# Shaping a nanobody against an archaeal cupin

The target is a cupin type-2 domain-containing protein from a Candidatus Bathyarchaeota archaeon: MEEESMIRVLRTGRESRELLPRDATGGLKVGLTCLAPGENVGAHSTGQNEEVLVVLAGRGLLRADGGEHEISEGCVAYIGPWTEHDVVNTGDGTLAYIYVVAPVGR

The starting binder is a nanobody of 126 residues: QVQLQESGGGLVQAGGSLRLSCAASGSTISTINSGWYRQAPGKEREFVAGINRRGYIDYADSVKGRFTISRDNAKNTVYLQMNSLKPEDTAVYYCAVREGGVGLEALESGSGIDYWGQGTQVTVSS

Modelled complex:
């Protein structure tokens, strides 16, 4: 049985994947999303969670609350609970971002 | 217009195995995102396993290492192989489909599912 470390350092790759599952943290789920040009994640709600996106490379649109928000390398986006949203790659290269999702109390 | 038909549920002893199948019609399984959810009595429906249309796979933590999702494009069918079953796996299992997007997060969100099967009961006795 492998012991879980209090400190974990991960290097991302170039493919979408979960980086830190919720059961390996105190409540955070962390992953990498990579979209090819023209791809989108698909509209979905944050539900009882809040979410932060950190854009590592590329450019795109975050669609939420009936609006569109441009995102690109270096952007940090916050998406509150119960918010329908989608992410679309509008650039010519890969759009890569880290998502961090945490439950909110209620 | 997608229709999903699950099969393969039943009663099994703890430690046993079952293979669930979900035959799709009205869409081609290789062009959509599909997966499995389950709902135990008194609990909310929860994500079990998913495979997006690019072939990327994710599992709920509670089933990793025991369950395997796969698809057979020629049969237009997605499968869930369930090994080392526990009483806690007792639930109605639902096939789920999302047609748009490629992000596993949308597939793993109940709100992101476009079509549900009618469910198949899995009961694991101790």
């Amino acid at each position: 049985m492998e012991e879980e470390s209090m400190i974990r350092v991960l290097r991302t790759g170039r493919e979408s994947r979960e980086l830190l599952p919720r059961d390996a943290t105190g409540g955070l789920k962390v992953g990498l999303t990579c979209l090819a040009p023209g791809e989108n994640v698909g509209a979905h709600s944050t539900g009882q969670n809040e979410e932060v996106l950190v854009v590592l490379a590329g450019r795109g649109l975050l669609r939420a609350d009936g609006g569109e928000h441009e995102i690109s390398e270096g952007c940090v986006a916050y998406i509150g609970p119960w918010t329908e949203h989608d992410v679309v790659n509008t650039g010519d290269g890969t759009l890569a971002y880290i998502y961090v999702v945490a439950p909110v109390g209620r | 217009q997608v229709q999903l038909q699950e099969s393969g549920g039943g009663l099994v002893q703890a430690g046993g195995s079952l293979r669930l199948s979900c035959a799709a019609s009205g869409s081609t399984i290789s062009t959509i995102n599909s997966g499995w959810y389950r709902q135990a009595p008194g609990k909310e429906r929860e994500f079990v396993a998913g495979i997006n249309r690019r072939g990327y796979i994710d599992y709920a933590d509670s089933v990793k290492g025991r369950f395997t999702i796969s698809r057979d494009n020629a049969k237009n069918t997605v499968y869930l192989q369930m090994n080392s079953l526990k009483p806690e796996d007792t639930a109605v299992y639902y096939c789920a489909v999302r047609e748009g997007g490629v992000g596993l997060e949308a597939l793993e969100s109940g709100s992101g599912i476009d079509y549900w099967g009618q469910g198949t009961q899995v009961t694991v006795s101790s």

The site centres on a target loop running from E39 to S45, with neighbouring strands carrying E18 and K29. The nanobody lays CDR3 along this loop, while CDR2 and the framework meet acidic target residues. Numbering is sequential along each chain and follows no antibody scheme.

Every structure and change in binding here is a computational prediction, unconfirmed by measurement. Each step mutates the parent sequence, meaning the best design so far, and is compared with it.

## CDR3 along the target loop

Binder G101 only grazes target N40, V41 and G42. Does G101R give better affinity than the parent sequence has? No, predicted affinity is far poorer, and the mutation is dropped. No reliable bound arrangement emerges, so we can only infer a reason: arginine may be too large, or the loop may need glycine's flexibility.

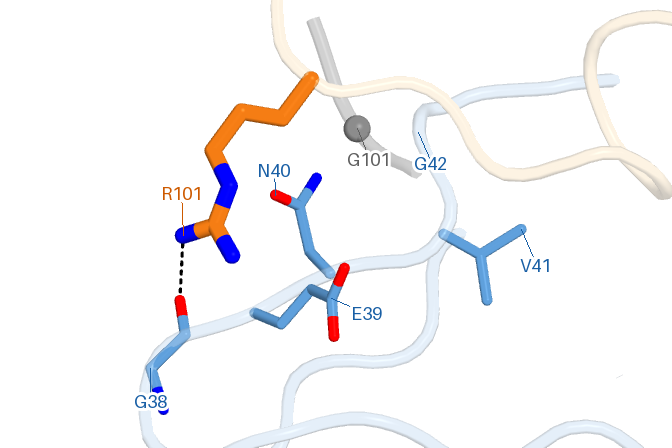
G101R beside target G38 through G42, with the old side chain gray, the new one orange and target residues blue. These views use one predicted model apiece and draw its polar contacts as dashes; the description keeps to bonds found in a majority of the models.

Binder V102 rests against target E39 and forms backbone hydrogen bonds with N40 and V41, while binder S111 bonds to the backbone of target S45. Does V102I/S111L improve binding? No, it makes predicted binding much worse, and we keep neither mutation. The binder's placement becomes uncertain. Leucine lacks serine's hydroxyl and isoleucine adds bulk beside the paired backbones, so either could be responsible.

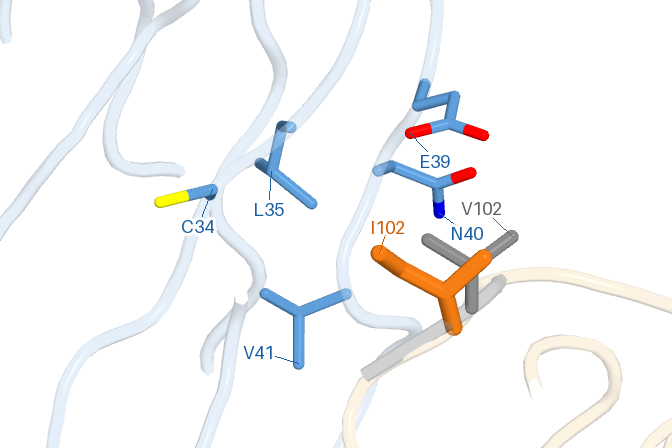
V102I with target L35, E39, N40 and V41.

Binder G100 lightly brushes target V41 and G42, and binder S111 still holds target S45. Does G100V/S111N leave binding better or worse? Far worse, by prediction, so the parent sequence stands. There is no dependable complex to inspect. Branched valine might restrict the loop, or asparagine might fit poorly where serine sits.

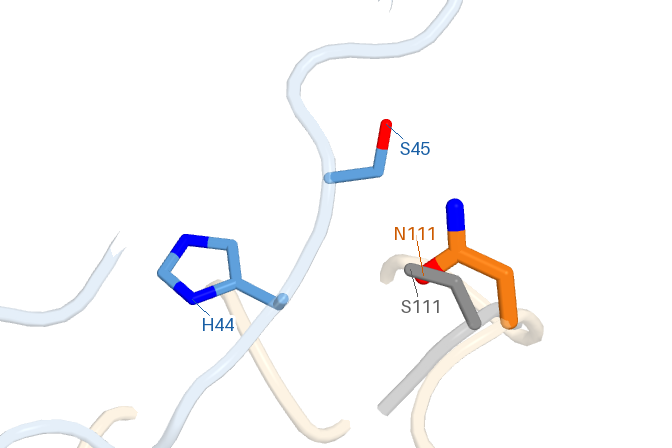
S111N beside target H44 and S45.

## CDR2 and target E39

Binder R54 lies against target E39 and forms a salt bridge with it. Can we order R54W without worrying about losing binding? No, binding is expected to drop sharply, and arginine stays. The variant finds no convincing position on the target, plausibly because a bulky, neutral ring cannot replace the charge pair.

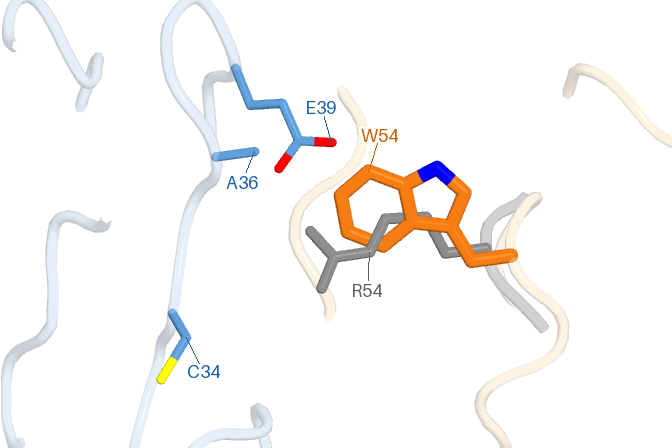
R54W overlaid on the parent's pose, with target C34, A36 and E39.

Take that same salt bridge to target E39. Does R54K strengthen or weaken the complex? Neither: predicted binding is about equal, so the parent sequence is unchanged. Lysine preserves both the packing and the salt bridge, which suggests that a flexible positive side chain matters more here than arginine's particular shape.

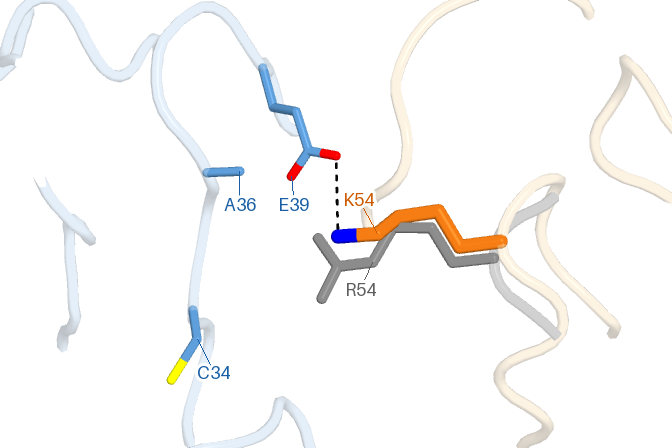
R54K near target C34, A36 and E39.

## Around target H44 and across the site

Binder A106 nestles against target V41, G42 and H44, while binder G101 skims target N40 through G42. Does G101H/A106T give better affinity? No, computed affinity is much poorer, and both mutations are discarded. No trustworthy pose remains. Given G101R, losing the glycine is a reasonable suspect, although threonine may contribute.

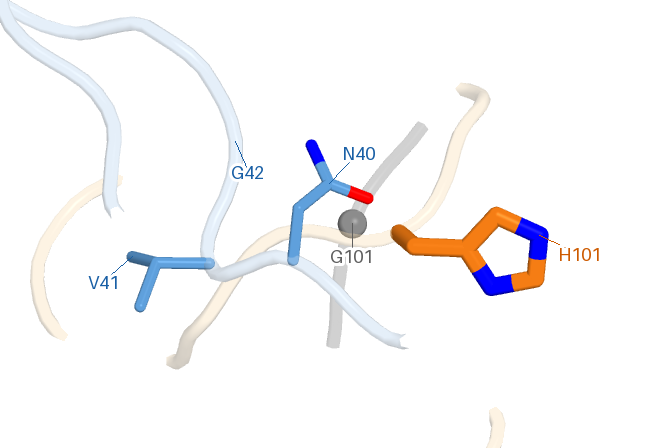
G101H superimposed on the parent's pose, beside target N40, V41 and G42.

Return to binder S111 and its hydrogen bond to the backbone of target S45. Does S111R alone improve binding? No, modelled binding worsens, so serine stays. The new contacts cannot be assigned reliably, but a long, charged side chain may be hard to accommodate so near the target backbone.

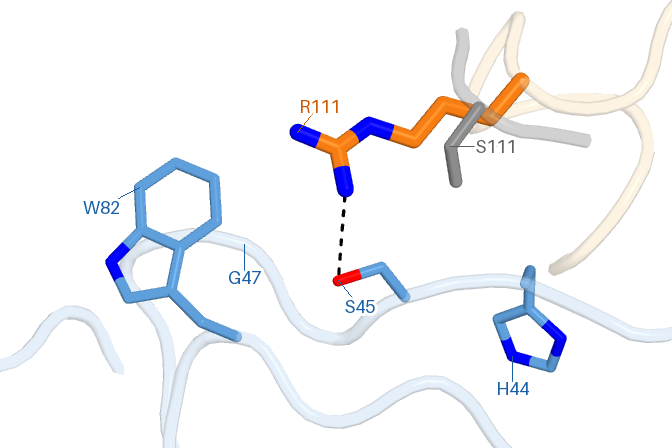
S111R with target H44, S45, G47 and W82.

Binder R98 leans on target G42 and hydrogen bonds to the backbone of A43, as binder S111 does to target S45. Is binding better or worse with R98K/S111K? Much worse in the prediction, and the pair is rejected. The bound geometry is unresolved. Lysine at 111 may repeat the trouble with arginine there, but this step cannot separate the mutations.

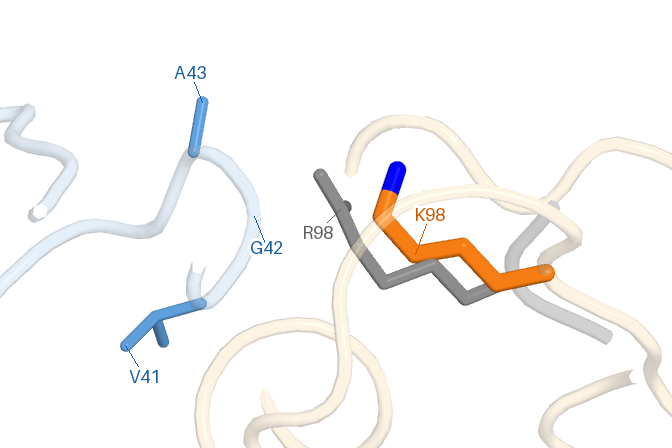
R98K beside target V41, G42 and A43.

Binder V102 lies along target E39 through V41, and binder A106 meets target V41, G42 and H44. Can we order V102M/A106Q without risking binding? No, a large loss is predicted, and we leave both behind. The binder has no well-defined placement, perhaps because longer side chains hold CDR3 away from the target loop.

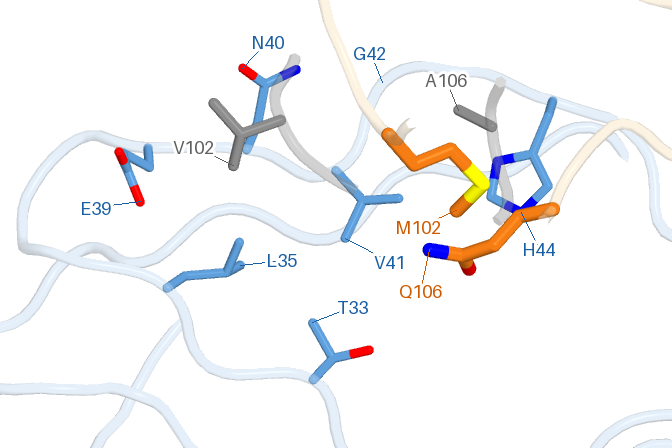
V102M/A106Q laid onto the parent's pose, with target E39 through G42 and H44.

Binder E108 forms a salt bridge with target K29, while binder G112 hardly reaches target A43 and H44. Does E108D/G112Q strengthen or weaken the complex? It weakens the modelled complex and is not kept. With the pose in doubt, the cause stays open: aspartate may be too short for the bridge, or glutamine may fit badly.

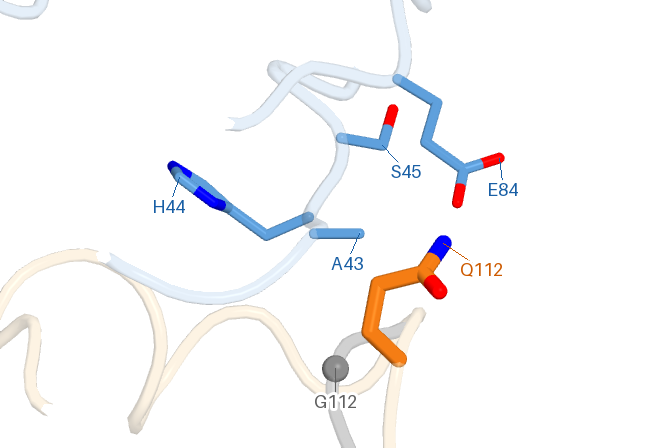
G112Q among target A43, H44, S45 and E84.

Binder R54 pairs with target E39, binder Y56 rests on target E15, and binder E105 grazes target H44 and Y99. Does R54G/Y56W/E105K give better affinity? No, predicted affinity falls steeply, and none of these goes forward. No credible arrangement emerges. Losing the positive charge at 54 could suffice, but the larger ring and the charge reversal are suspects too.

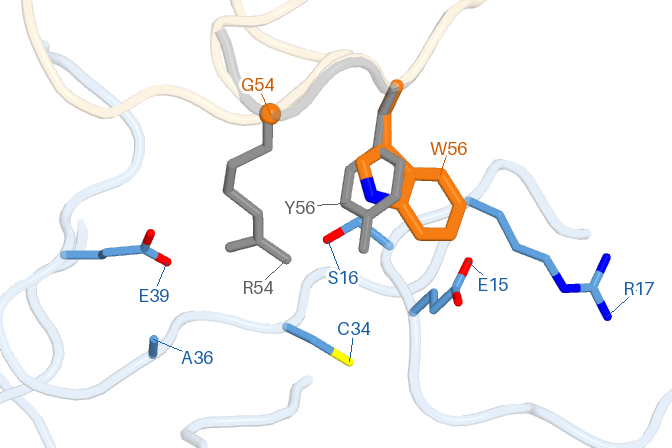
R54G/Y56W overlaid on the parent's pose, with target E15, S16, R17 and E39.

Binder A106 offers just a methyl group to target V41, G42 and H44. Does A106V improve binding? No, it is predicted to be roughly neutral, so alanine remains. Valine touches the same residues, suggesting room for a little more hydrophobic bulk. Elsewhere, binder D58 gains a salt bridge to target K29, binder L104 meets target S16, and binder K64 switches from target E18 to D23, with no evident net benefit.

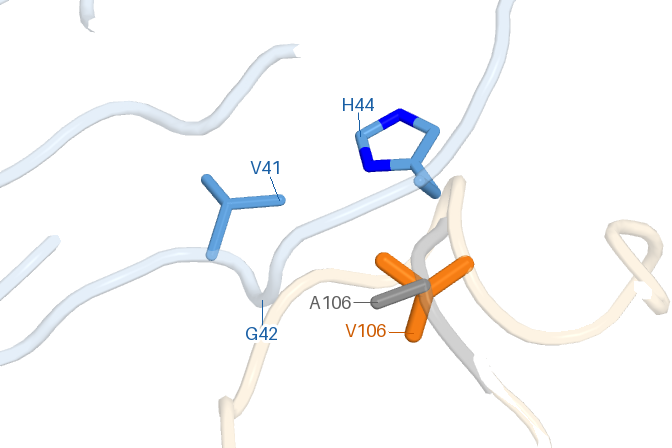
A106V against target V41, G42 and H44.

Binder S109 sits against target H44, and binder R54 bridges to target E39. Does R54K/S109T leave binding better or worse? Neither: computed binding looks about equal, and the parent sequence stands. Both positions keep their contacts, and binder D58 again pairs with target K29. Binder S111 loses its bond to target S45, hinting that the earlier losses involving 111 reflect size more than that bond alone.

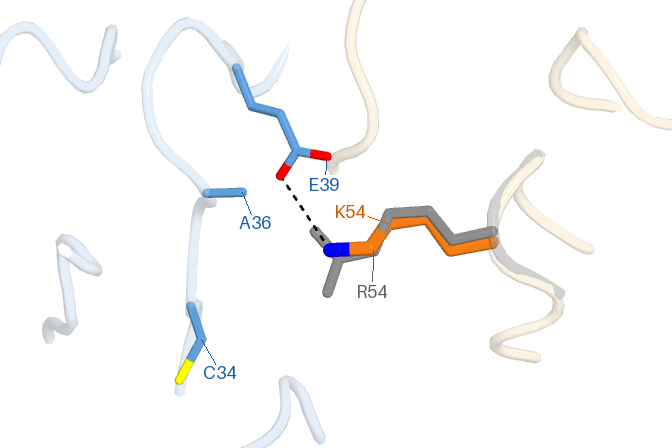
R54K with target C34, A36 and E39.

## CDR2 and target E15

The ring of binder Y56 lies against target E15. Can we order Y56S without worrying about losing binding? Yes, binding is predicted to improve, and Y56S enters the parent sequence. Serine makes no lasting target contact, so the contacts do not explain the gain. Perhaps removing the ring leaves the target's glutamate better exposed to water.

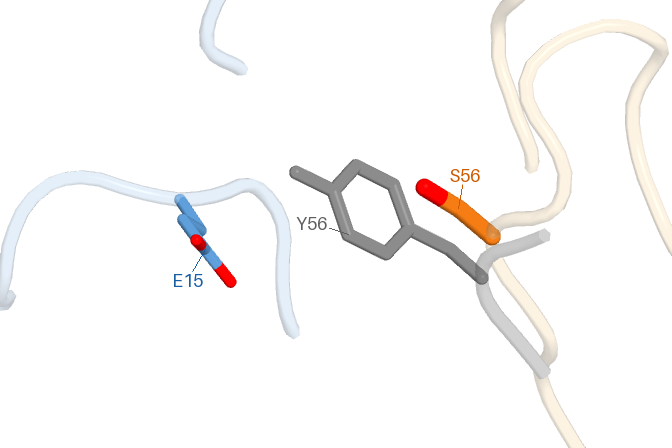
Y56S and target E15.

## CDR3 from flanks to centre

Binder R98 contacts target G42 and the backbone of A43, while binder S109 touches target H44. Does R98K/S109T strengthen or weaken the complex? It strengthens the predicted complex, and both mutations join Y56S.

The new residues keep the old contacts, while binder E105 loses a hydrogen bond to target Y97, so there is no obvious explanation and neither mutation earns sole credit. Lysine is evidently acceptable at 98 here, which points toward S111K as the problem in R98K/S111K.

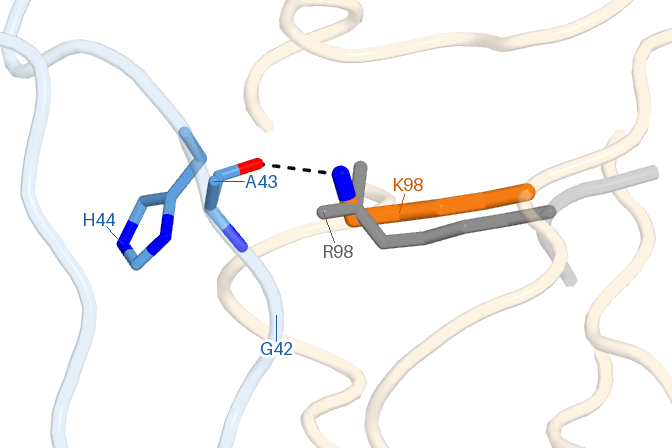
R98K alongside target G42, A43 and H44.

Binder N33, in CDR1, has no persistent target contact. Binder G100 brushes target V41 and G42, and binder G112 just reaches target A43. Does N33S/G100D/G112N give better affinity than the parent sequence has? Yes, predicted affinity is better, and all three are carried forward.

Binder S33 still has no steady partner, but D100 hydrogen bonds to target N40, despite the like charge of target D86 nearby. Binder N112 settles against target A43 and H44 and hydrogen bonds to E84, while framework D61 gains contact with target P21. The new polar contacts plausibly drive the gain, though no mutation is tested alone.

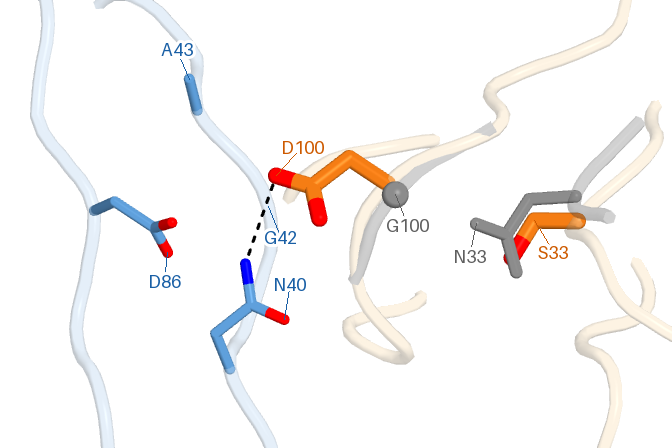
N33S/G100D with target N40, G42, A43 and D86.

Binder G103 makes a backbone hydrogen bond with target V41. Binder E105 now bonds to target T33 and lies against V41 and Y99. Does G103W/E105F improve binding? No, predicted binding is far worse, and both are dropped. The pose becomes unreliable. Tryptophan may disrupt the close backbone pairing, and phenylalanine cannot supply glutamate's hydrogen bond.

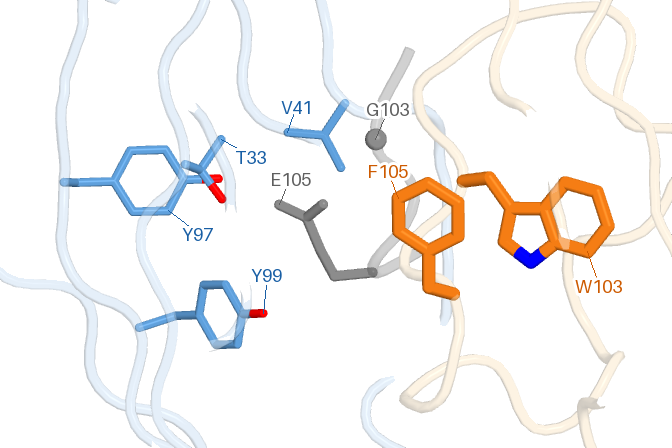
G103W/E105F placed on the parent's pose, with target T33, V41, Y97 and Y99.

Binder D100 bonds to target N40 near D86, while binder V102 touches target E39 and pairs with the backbone of N40 and V41. Does D100E/V102A leave binding better or worse? Far worse, as computed, so the parent sequence is retained.

Both new residues still bond to target N40, but alanine loses the packing against E39 and the bond to V41. Binder N112 also lets go of target E84. Added contacts from binder E105 to target Y97 and binder A106 to target G42 do not compensate. Valine may help seat the backbone, although the longer acid at 100 could also shift the loop.

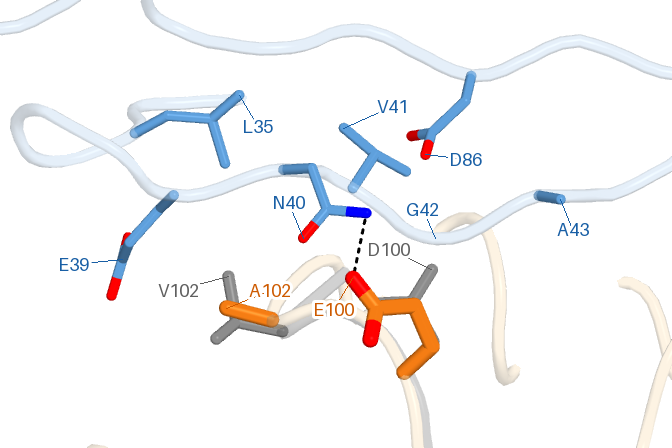
D100E/V102A beside target E39 through A43 and D86.

## The whole interface

The best design carries N33S/Y56S/R98K/G100D/S109T/G112N and is predicted to bind far better than the start, with a confidently modelled interface.

Its sequence is: QVQLQESGGGLVQAGGSLRLSCAASGSTISTISSGWYRQAPGKEREFVAGINRRGSIDYADSVKGRFTISRDNAKNTVYLQMNSLKPEDTAVYYCAVKEDGVGLEALETGSNIDYWGQGTQVTVSS

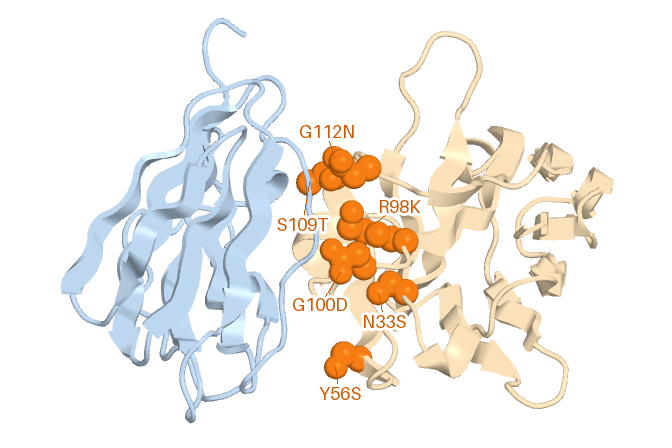
The final complex, with the target pale blue, the binder pale orange and side chains that differ from the start as orange spheres.

What does this target want from a binder? The predictions favor a CDR3 that follows the target's E39 to S45 loop closely, with binder V102 and G103 pairing backbone to backbone and glycine retained at 101. They favor arginine or lysine at binder 54 opposite target E39, and alanine or valine at binder 106. The best design also keeps binder E108 opposite target K29 and binder E105 against target T33, V41 and Y99, though neither is tested alone.

Around that core, the predictions favor short polar side chains on the binder: serine at 56 and 111, aspartate at 100 together with asparagine at 112, and threonine at 109 in company with lysine at 98. They argue against losing the positive charge at 54, placing long side chains at 101 or 111, and combinations that resize V102 or put aromatic rings at 103 and 105.